The binder is designed to cover a stretch of helix, strand and loop on a putative nucleotidyltransferase from Cyanophyceae, a surface that mixes aromatic, aliphatic and acidic side chains. All structures and effects described here come from computation, not experiment.

Target sequence: MIQSISSAQLASYRAHGQKREQERREYQLLRQQKGWFVARQSAQILKQEFRAKRVKLFGSMLYLKRIHRESDLDIAVEGLIDCQYFQAVTRLLDLSDLSVDLVQVEHINTKLLTIINQEGVDL

Starting binder, a nanobody (VHH): QVQLQESGGGLVQAGGSLRLTCALSERLPDGFTVGWFRQPPGKEREFVASLSLRRGSTHYTDSVKGRFTISRDNAENTLYLQMNSLKTEDTAVYYCAARGGRYSEDPSLYFYWGQGTQVTVSS

Folding the sequences together gives this model.
Amino acid sequence: MIQSISSAQLASYRAHGQKREQERREYQLLRQQKGWFVARQSAQILKQEFRAKRVKLFGSMLYLKRIHRESDLDIAVEGLIDCQYFQAVTRLLDLSDLSVDLVQVEHINTKLLTIINQEGVDL
Amino acid sequence: QVQLQESGGGLVQAGGSLRLTCALSERLPDGFTVGWFRQPPGKEREFVASLSLRRGSTHYTDSVKGRFTISRDNAENTLYLQMNSLKTEDTAVYYCAARGGRYSEDPSLYFYWGQGTQVTVSS
Repeated sequence: MIQSISSAQLASYRAHGQKREQERREYQLLRQQKGWFVARQSAQILKQEFRAKRVKLFGSMLYLKRIHRESDLDIAVEGLIDCQYFQAVTRLLDLSDLSVDLVQVEHINTKLLTIINQEGVDL
Repeated sequence: QVQLQESGGGLVQAGGSLRLTCALSERLPDGFTVGWFRQPPGKEREFVASLSLRRGSTHYTDSVKGRFTISRDNAENTLYLQMNSLKTEDTAVYYCAARGGRYSEDPSLYFYWGQGTQVTVSS
């Protein structure tokens, strides 16, 4: 078999792989920073405009390695009046191009509620 | 504020077809997911199909793939479930539902629900 790859080609191949991994990490960091910024804006709106009592961030935005291009902004809200749910989601979706997943803690199953209470971060 | 109303249920012989309709009282933002669930006699409500409004992507439970098709008509603000090659196992009350966020098979994450329409498949 004829040698097909030189030491210089191998070094270039490794450098390209390392650059792609660095770019992925930088994307994850930037998306997480944006997610937290929008989450804090969302909490302010929910509390001030919709009179919500508590708002938590949960889900993939809390964990850098779980963030990918389709990661939602997962927000748990307590005290949002049911008839305002549609208006609240719509208002939050207008803040950015992030997908927002808004859940009312009063209506979710016990398993998810436990996860939110244990892992969620108050905003 | 958002009301969902199912129609089109009824009695049909195995192998037949039905088209369920879900009329929505308001147009949902693209950040919503809409879907169909069903509750067979004596069983818990189970996921059937969903449609993400932002991407148009669909998801189906395995037992209905290739037989059921979820779709929508934005001009009429209407969601459809076309059910072909019906089996007696498809007998259930069918519900349309909506949530803010990506698809989920967990009914506790859907906030808006219709009242249901009965589908009975006879042998």

Numbering is sequential along each chain and follows no antibody scheme. Residues belong to the binder unless marked as the target's. Each step is compared with the baseline, the best design so far.

## Step 1: Arg99

Problem: Is the effect of p.Arg99Glu, in CDR3, on affinity positive, negative, or null?

Solution: Negative, as predicted, so the starting design stays. The substitution reverses a charge, but neither design has a reliable pose, so contacts cannot explain the result.

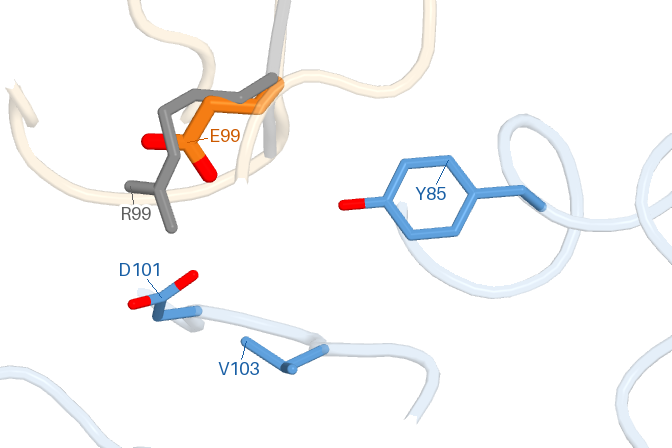
p.Arg99Glu with target Tyr85, Asp101 and Val103 (old side chain gray, new one orange, target residues blue). In every panel, a dashed line is a polar contact in that particular model; the description keeps to bonds found in a majority of the models.

## Step 2: Leu28, Leu109, Phe111

Problem: Does p.Leu28Asp + p.Leu109Asp + p.Phe111Thr affect how the nanobody binds?

Solution: It seems to: predicted binding weakens, and the set is dropped. Hydrophobic side chains in CDR1 and CDR3 become acidic or polar. Without a dependable pose, the cause stays open.

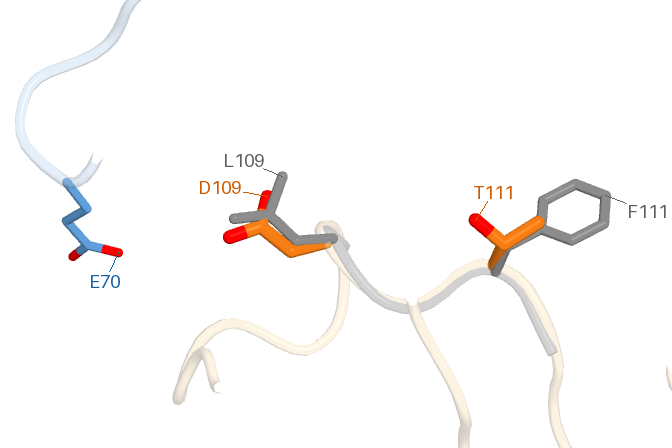
p.Phe111Thr + p.Leu109Asp with target Glu70, the old binder overlaid on the new pose.

## Step 3: Pro29, Arg54, Arg102

Problem: Would the nanobody bind better or worse after p.Pro29Glu + p.Arg54Asn + p.Arg102Phe?

Solution: Worse, according to the model, and the baseline stands. These changes across the three CDRs make the binder more negative, which might suit an acidic surface poorly, but its placement remains uncertain.

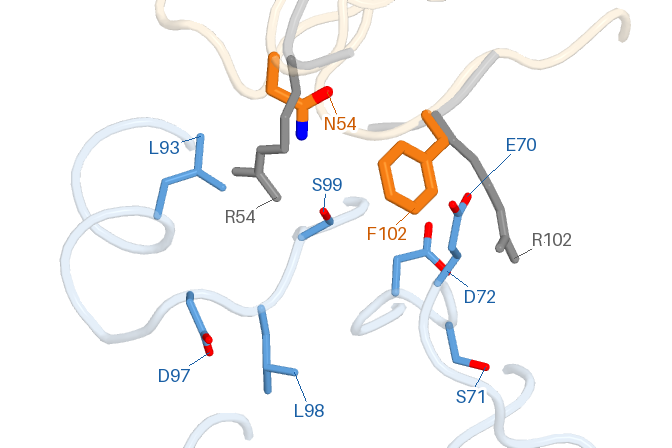
p.Arg102Phe + p.Arg54Asn with target Glu70, Asp72, Asp97 and Ser99.

## Step 4: Leu109

Problem: How is binding affected by p.Leu109Ile?

Solution: Positively, in the prediction, and this becomes the baseline. A well-defined pose appears, with Ile109 of CDR3 resting against target Val103 and Ile108. Leucine is just as large and similarly hydrophobic, so the gain probably comes from shape: isoleucine branches closer to the backbone.

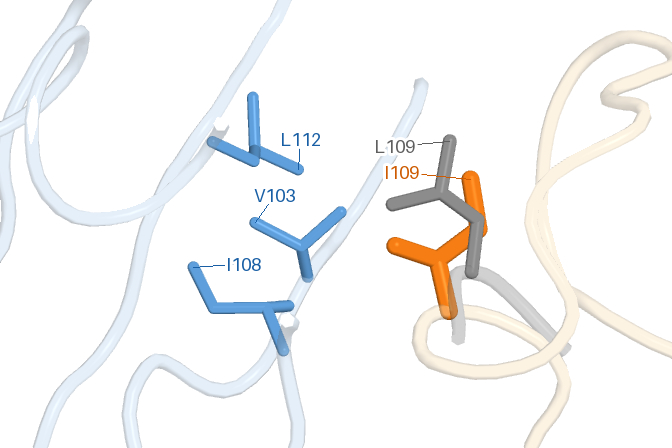
p.Leu109Ile with target Val103, Ile108 and Leu112.

## Step 5: Phe111

Problem: Is the effect of p.Phe111Val positive, negative, or null?

Solution: Strongly positive for computed affinity, and it is carried forward. Phe111 lies against target Asp82, Tyr85, Gln104 and His107, while valine keeps only target Asp82 and Tyr85. Next door, Tyr112 gains a hydrogen bond to the backbone of target Asp82 and packing against target Phe86. The smaller residue may let its neighbour settle, outweighing lost hydrogen bonds from Arg54 to the target Asp97 backbone and from Ser108 to target Asn109.

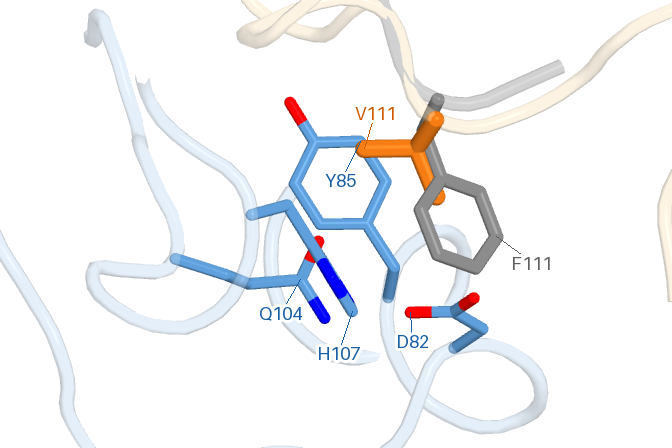
p.Phe111Val with target Asp82, Tyr85, Gln104 and His107.

## Step 6: Pro29, Gly101, Val111

Problem: Does p.Pro29Phe + p.Gly101Met + p.Val111Asn affect binding?

Solution: It seems to: modelled binding weakens sharply, and the set is discarded. In the baseline, Pro29 meets target Phe86, Gly101 grazes target Val100 and Asp101, and Val111 meets target Asp82 and Tyr85. The variant cannot be placed reliably. Added bulk or the polar asparagine could be responsible.

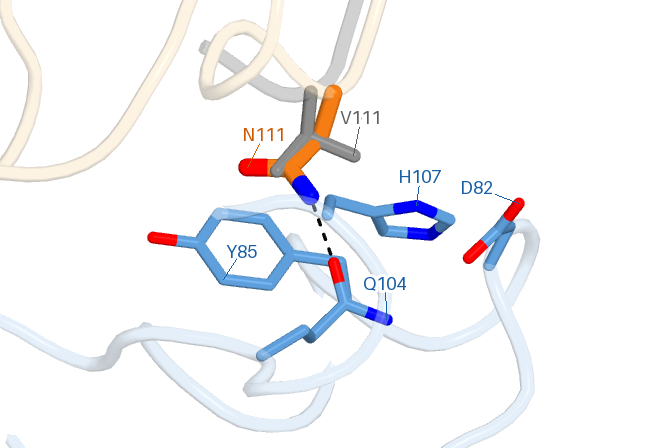
p.Val111Asn with target Asp82, Tyr85, Gln104 and His107.

## Step 7: Val111

Problem: Would binding be better or worse after p.Val111Trp?

Solution: Far worse, by prediction, so valine stays. Its packing against target Asp82 and Tyr85 gives way to an uncertain pose. Together with the phenylalanine result, this suggests that large rings fit poorly here.

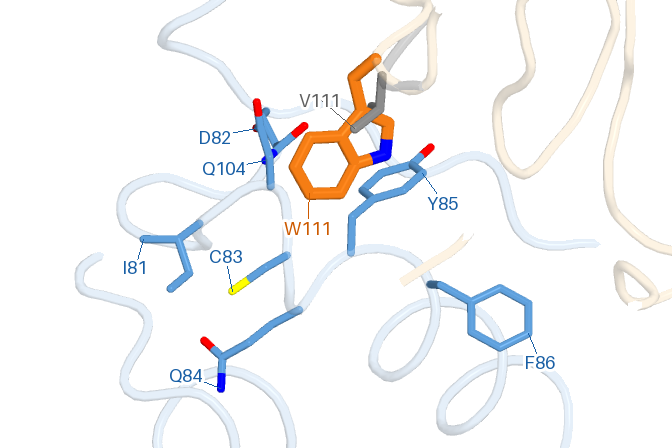
p.Val111Trp overlaid on the earlier design's pose, with target Asp82, Tyr85, Phe86 and Gln104.

## Step 8: Phe32

Problem: How is binding affected by p.Phe32Tyr in CDR1?

Solution: Very negatively in the model, and phenylalanine is retained. Tyrosine keeps the contacts with target Phe86 and Val89 and adds target Tyr85. However, Ser108 loses its packing against target Asn109, while target Asp82 loses both its packing with Val111 and its backbone hydrogen bond with Tyr112. Accommodating the hydroxyl may displace CDR3.

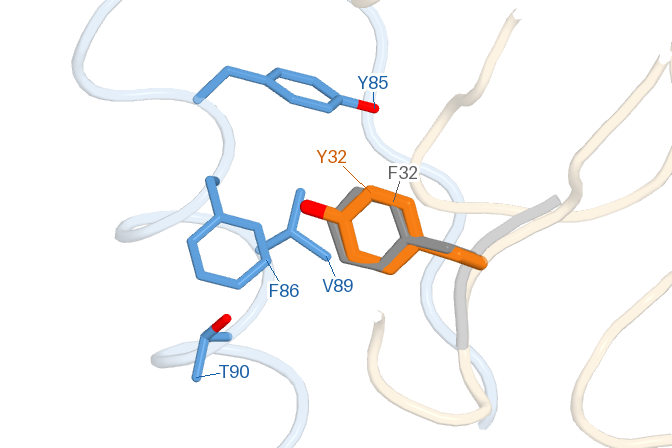
p.Phe32Tyr with target Tyr85, Phe86, Val89 and Thr90.

## Step 9: Ile109

Problem: Is the effect of p.Ile109Pro positive, negative, or null?

Solution: Strongly negative for predicted affinity, so isoleucine stays. Proline only brushes target Val103, His107 and Ile108. Hydrogen bonds from the Gly100 and Arg102 backbones to target Leu102 and Asp101 disappear, as does Ser108's packing against target Asn109. New contacts, including a backbone bond between Gly101 and target Val100, do not compensate. The short, rigid ring probably underfills the patch and reshapes the loop.

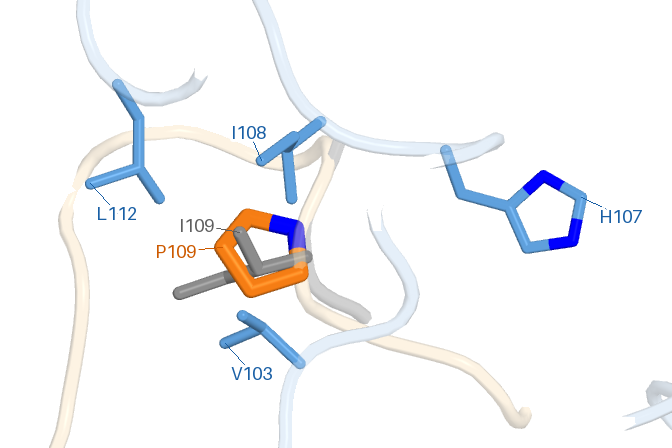
p.Ile109Pro with target Val103, His107, Ile108 and Leu112.

## Step 10: Gly31, Arg102, Tyr112

Problem: Does p.Gly31Asn + p.Arg102Ile + p.Tyr112Pro affect binding?

Solution: Apparently so: computed binding falls steeply, with no trustworthy pose, and the baseline holds. Gly31 only skims target Leu93 and Val100, but Arg102 forms salt bridges with target Asp72, Asp74 and Asp101, and Tyr112 lies against target Tyr85 and Phe86. Losing that charge and that ring plausibly hurts, though no substitution is isolated.

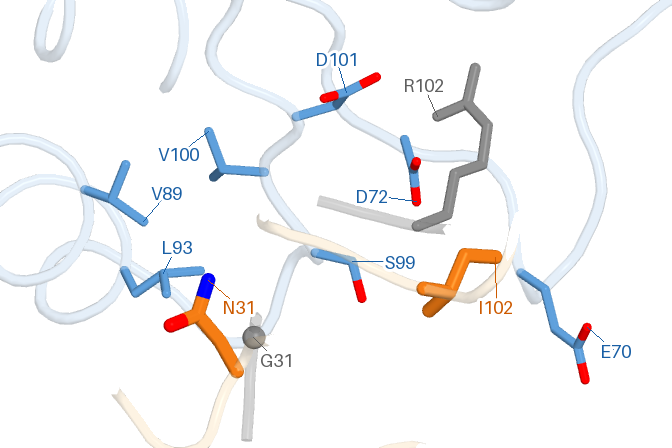
p.Arg102Ile + p.Gly31Asn with target Asp72, Leu93, Val100 and Asp101.

## Step 11: Val111

Problem: Would the nanobody bind better or worse after p.Val111Ile?

Solution: Much worse, the model suggests, and valine remains. Isoleucine still contacts target Asp82 and Tyr85, but Tyr112 loses its hydrogen bond to the target Asp82 backbone. Even one extra carbon may crowd this spot.

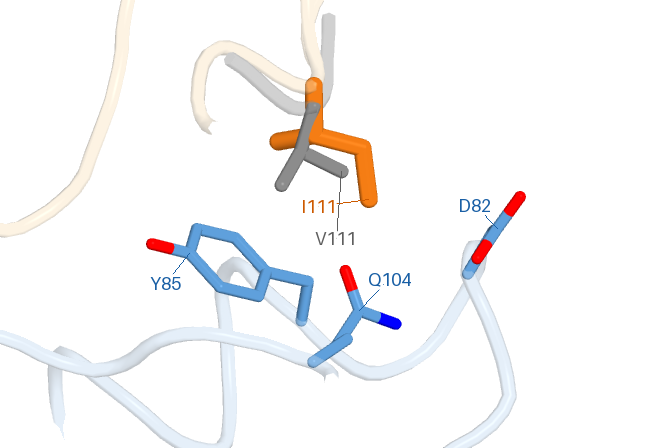
p.Val111Ile with target Asp82, Tyr85 and Gln104.

## Step 12: Phe32

Problem: How is binding affected by p.Phe32Leu?

Solution: It is predicted to suffer greatly, so the change is dropped. Leucine still reaches target Phe86 and Val89, and Arg55 gains a salt bridge with target Asp72. Yet Tyr112 loses its packing against target Tyr85 and its bond to the target Phe86 backbone, and Ser108 stops packing against target Asn109. As with tyrosine, a different shape here seems to unsettle CDR3.

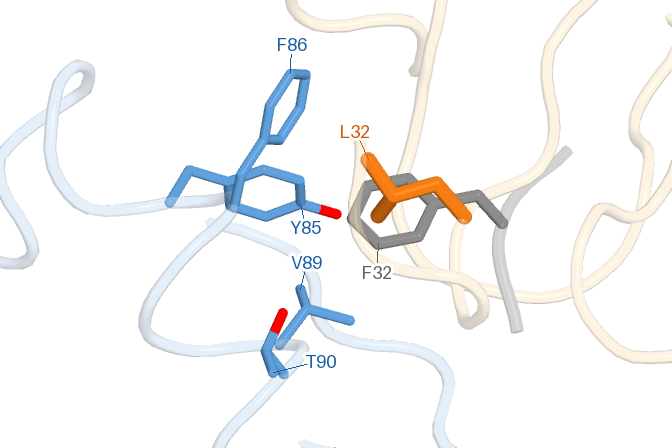
p.Phe32Leu with target Tyr85, Phe86, Val89 and Thr90.

## Step 13: Gly100, Gly101, Tyr112

Problem: Is the effect of p.Gly100Asn + p.Gly101Asn + p.Tyr112Ile positive, negative, or null?

Solution: Strongly negative for modelled affinity, and none is kept. The asparagines add hydrogen bonds, including to target Tyr85 and Asp72, but position 100 loses its backbone pairing with target Leu102. Ile112 retains only packing against target Tyr85, without tyrosine's bonds to the target backbone. Arg54 and Arg102 also lose hydrogen bonds, to target Ser99 and Asp101 respectively. The new contacts apparently cannot replace the old, though the blame cannot be divided.

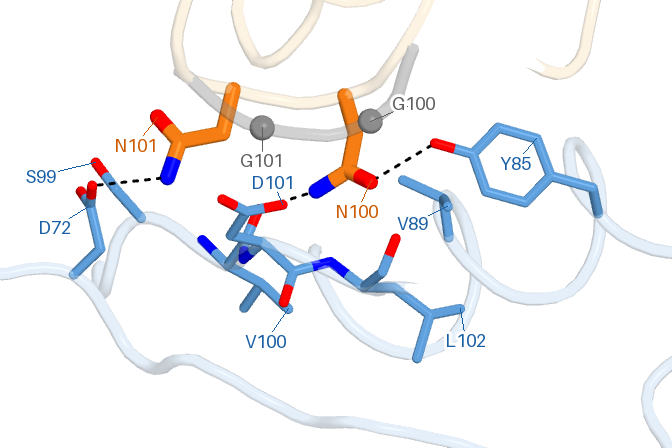
p.Gly100Asn + p.Gly101Asn with target Asp72, Tyr85, Val100, Asp101 and Leu102.

## Step 14: Arg99

Problem: Does p.Arg99Ala affect binding?

Solution: It appears to: predicted binding weakens greatly, so arginine stays. Its salt bridge with target Asp101 vanishes, and alanine scarcely reaches target Tyr85. Gly100 loses its backbone pairing with target Leu102, and Ser108 and Ile109 lose packing against target Asn109 and Ile108. Since glutamate also fares worse, a long, positive side chain may anchor CDR3 here.

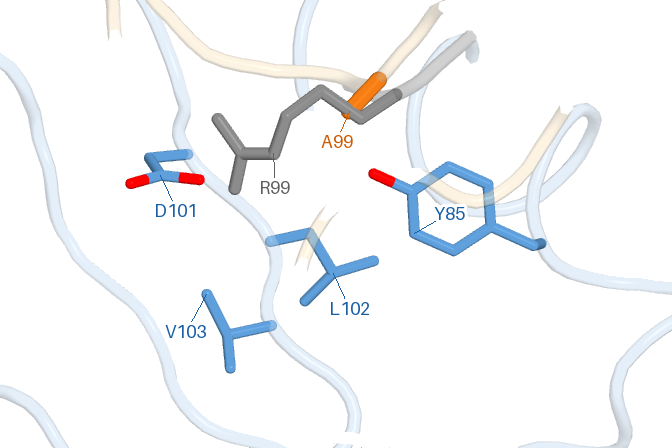
p.Arg99Ala with target Tyr85, Asp101, Leu102 and Val103.

## Step 15: Leu28

Problem: Would binding be better or worse after p.Leu28Phe in CDR1?

Solution: Better, as computed, giving a new baseline. Both side chains lie against target Phe86, and Glu26 now packs there too, while Arg102 loses its packing against target Asp72. An aromatic partner may cover the target's ring more fully.

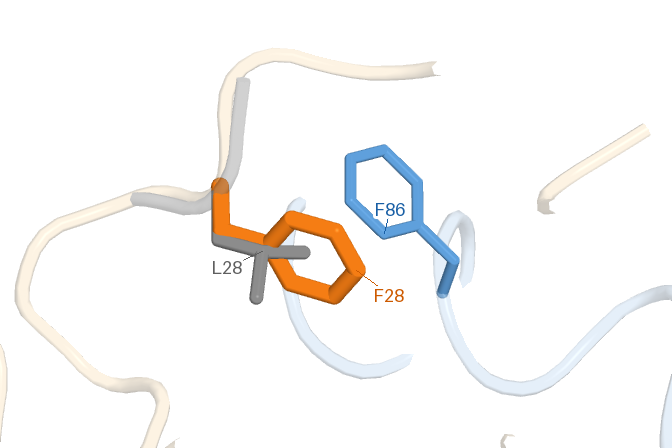
p.Leu28Phe with target Phe86.

## Step 16: Phe28, Ser52, Arg55

Problem: How is binding affected by p.Phe28Leu + p.Ser52Asn + p.Arg55Gly?

Solution: Very negatively, by prediction, and the baseline is unchanged. Leu28 still touches target Phe86, but Glu26 no longer does, and Val111 loses its packing against target Asp82. In CDR2, glycine removes Arg55's salt bridge with target Glu70, while position 52 has no lasting contact either way. Undoing the previous step probably explains part of the loss, and the missing charge may add to it.

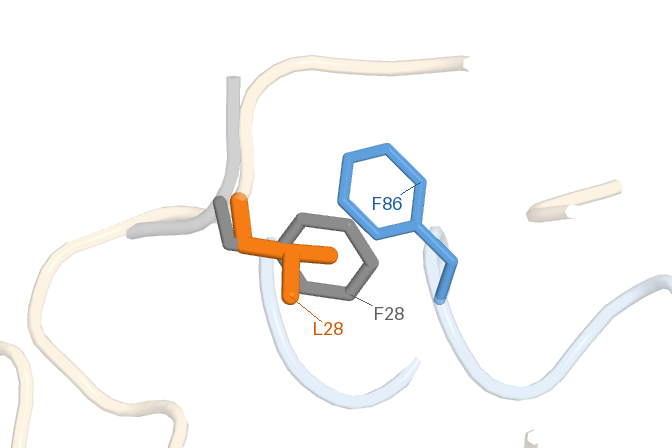
p.Phe28Leu with target Phe86.

## Step 17: Asp30, Thr33, Tyr103

Problem: Is the effect of p.Asp30Ser + p.Thr33Ser + p.Tyr103Asn positive, negative, or null?

Solution: Positive for predicted affinity, and all three are kept. None of these CDR1 and CDR3 positions consistently touches the target, before or after. Elsewhere, Arg102 regains packing against target Asp72 and Ser108 hydrogen-bonds to target Asn109, while Pro29 leaves target Thr90. The benefit looks indirect and cannot be assigned to one substitution.

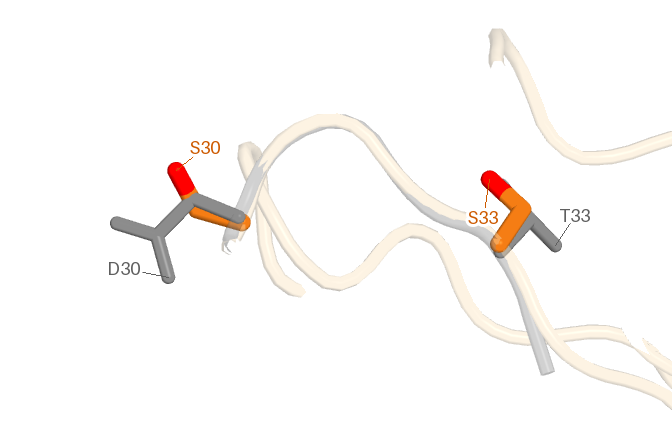
p.Asp30Ser + p.Thr33Ser, with no target residue near enough to draw.

## What the target wants

The best design comes from step 17 and is predicted to bind far better than the start, with a well-defined interface. It carries p.Leu28Phe + p.Asp30Ser + p.Thr33Ser + p.Tyr103Asn + p.Leu109Ile + p.Phe111Val.

Final sequence: QVQLQESGGGLVQAGGSLRLTCALSERFPSGFSVGWFRQPPGKEREFVASLSLRRGSTHYTDSVKGRFTISRDNAENTLYLQMNSLKTEDTAVYYCAARGGRNSEDPSIYVYWGQGTQVTVSS

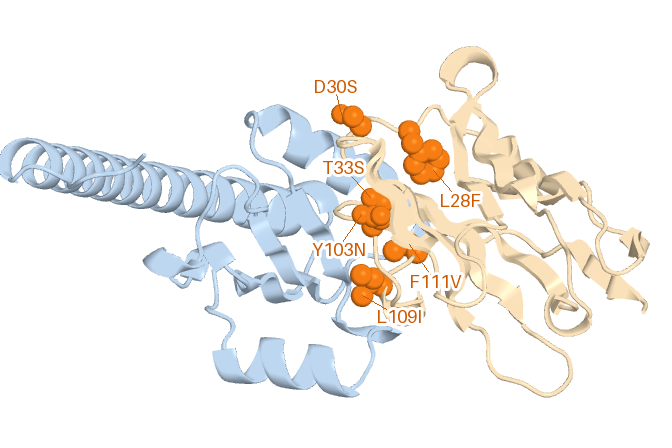
The final complex, target pale blue and binder pale orange, with side chains that differ from the start as orange spheres.

The predictions favor aromatic residues around the helix bearing target Tyr85 and Phe86: phenylalanine at binder positions 28 and 32, and Tyr112, whose hydroxyl reaches the target backbone. They also favor precisely sized branched side chains, with Val111 beside target Asp82 and Tyr85, and Ile109 on target Val103 and Ile108.

Toward the acidic patch, they favor Arg99 facing target Asp101. Arg54, Arg55 and Arg102 engage target Glu70 or Asp72, and Gly100 pairs with the backbone of target Leu102, although these positions are changed only in combinations.

The predictions argue against anything larger than valine at binder position 111, proline or leucine at 109, tyrosine or leucine at 32, and loss of the positive charge at 99. They also disfavor extra local contacts that come at the cost of CDR3's hydrogen bonds to the target backbone.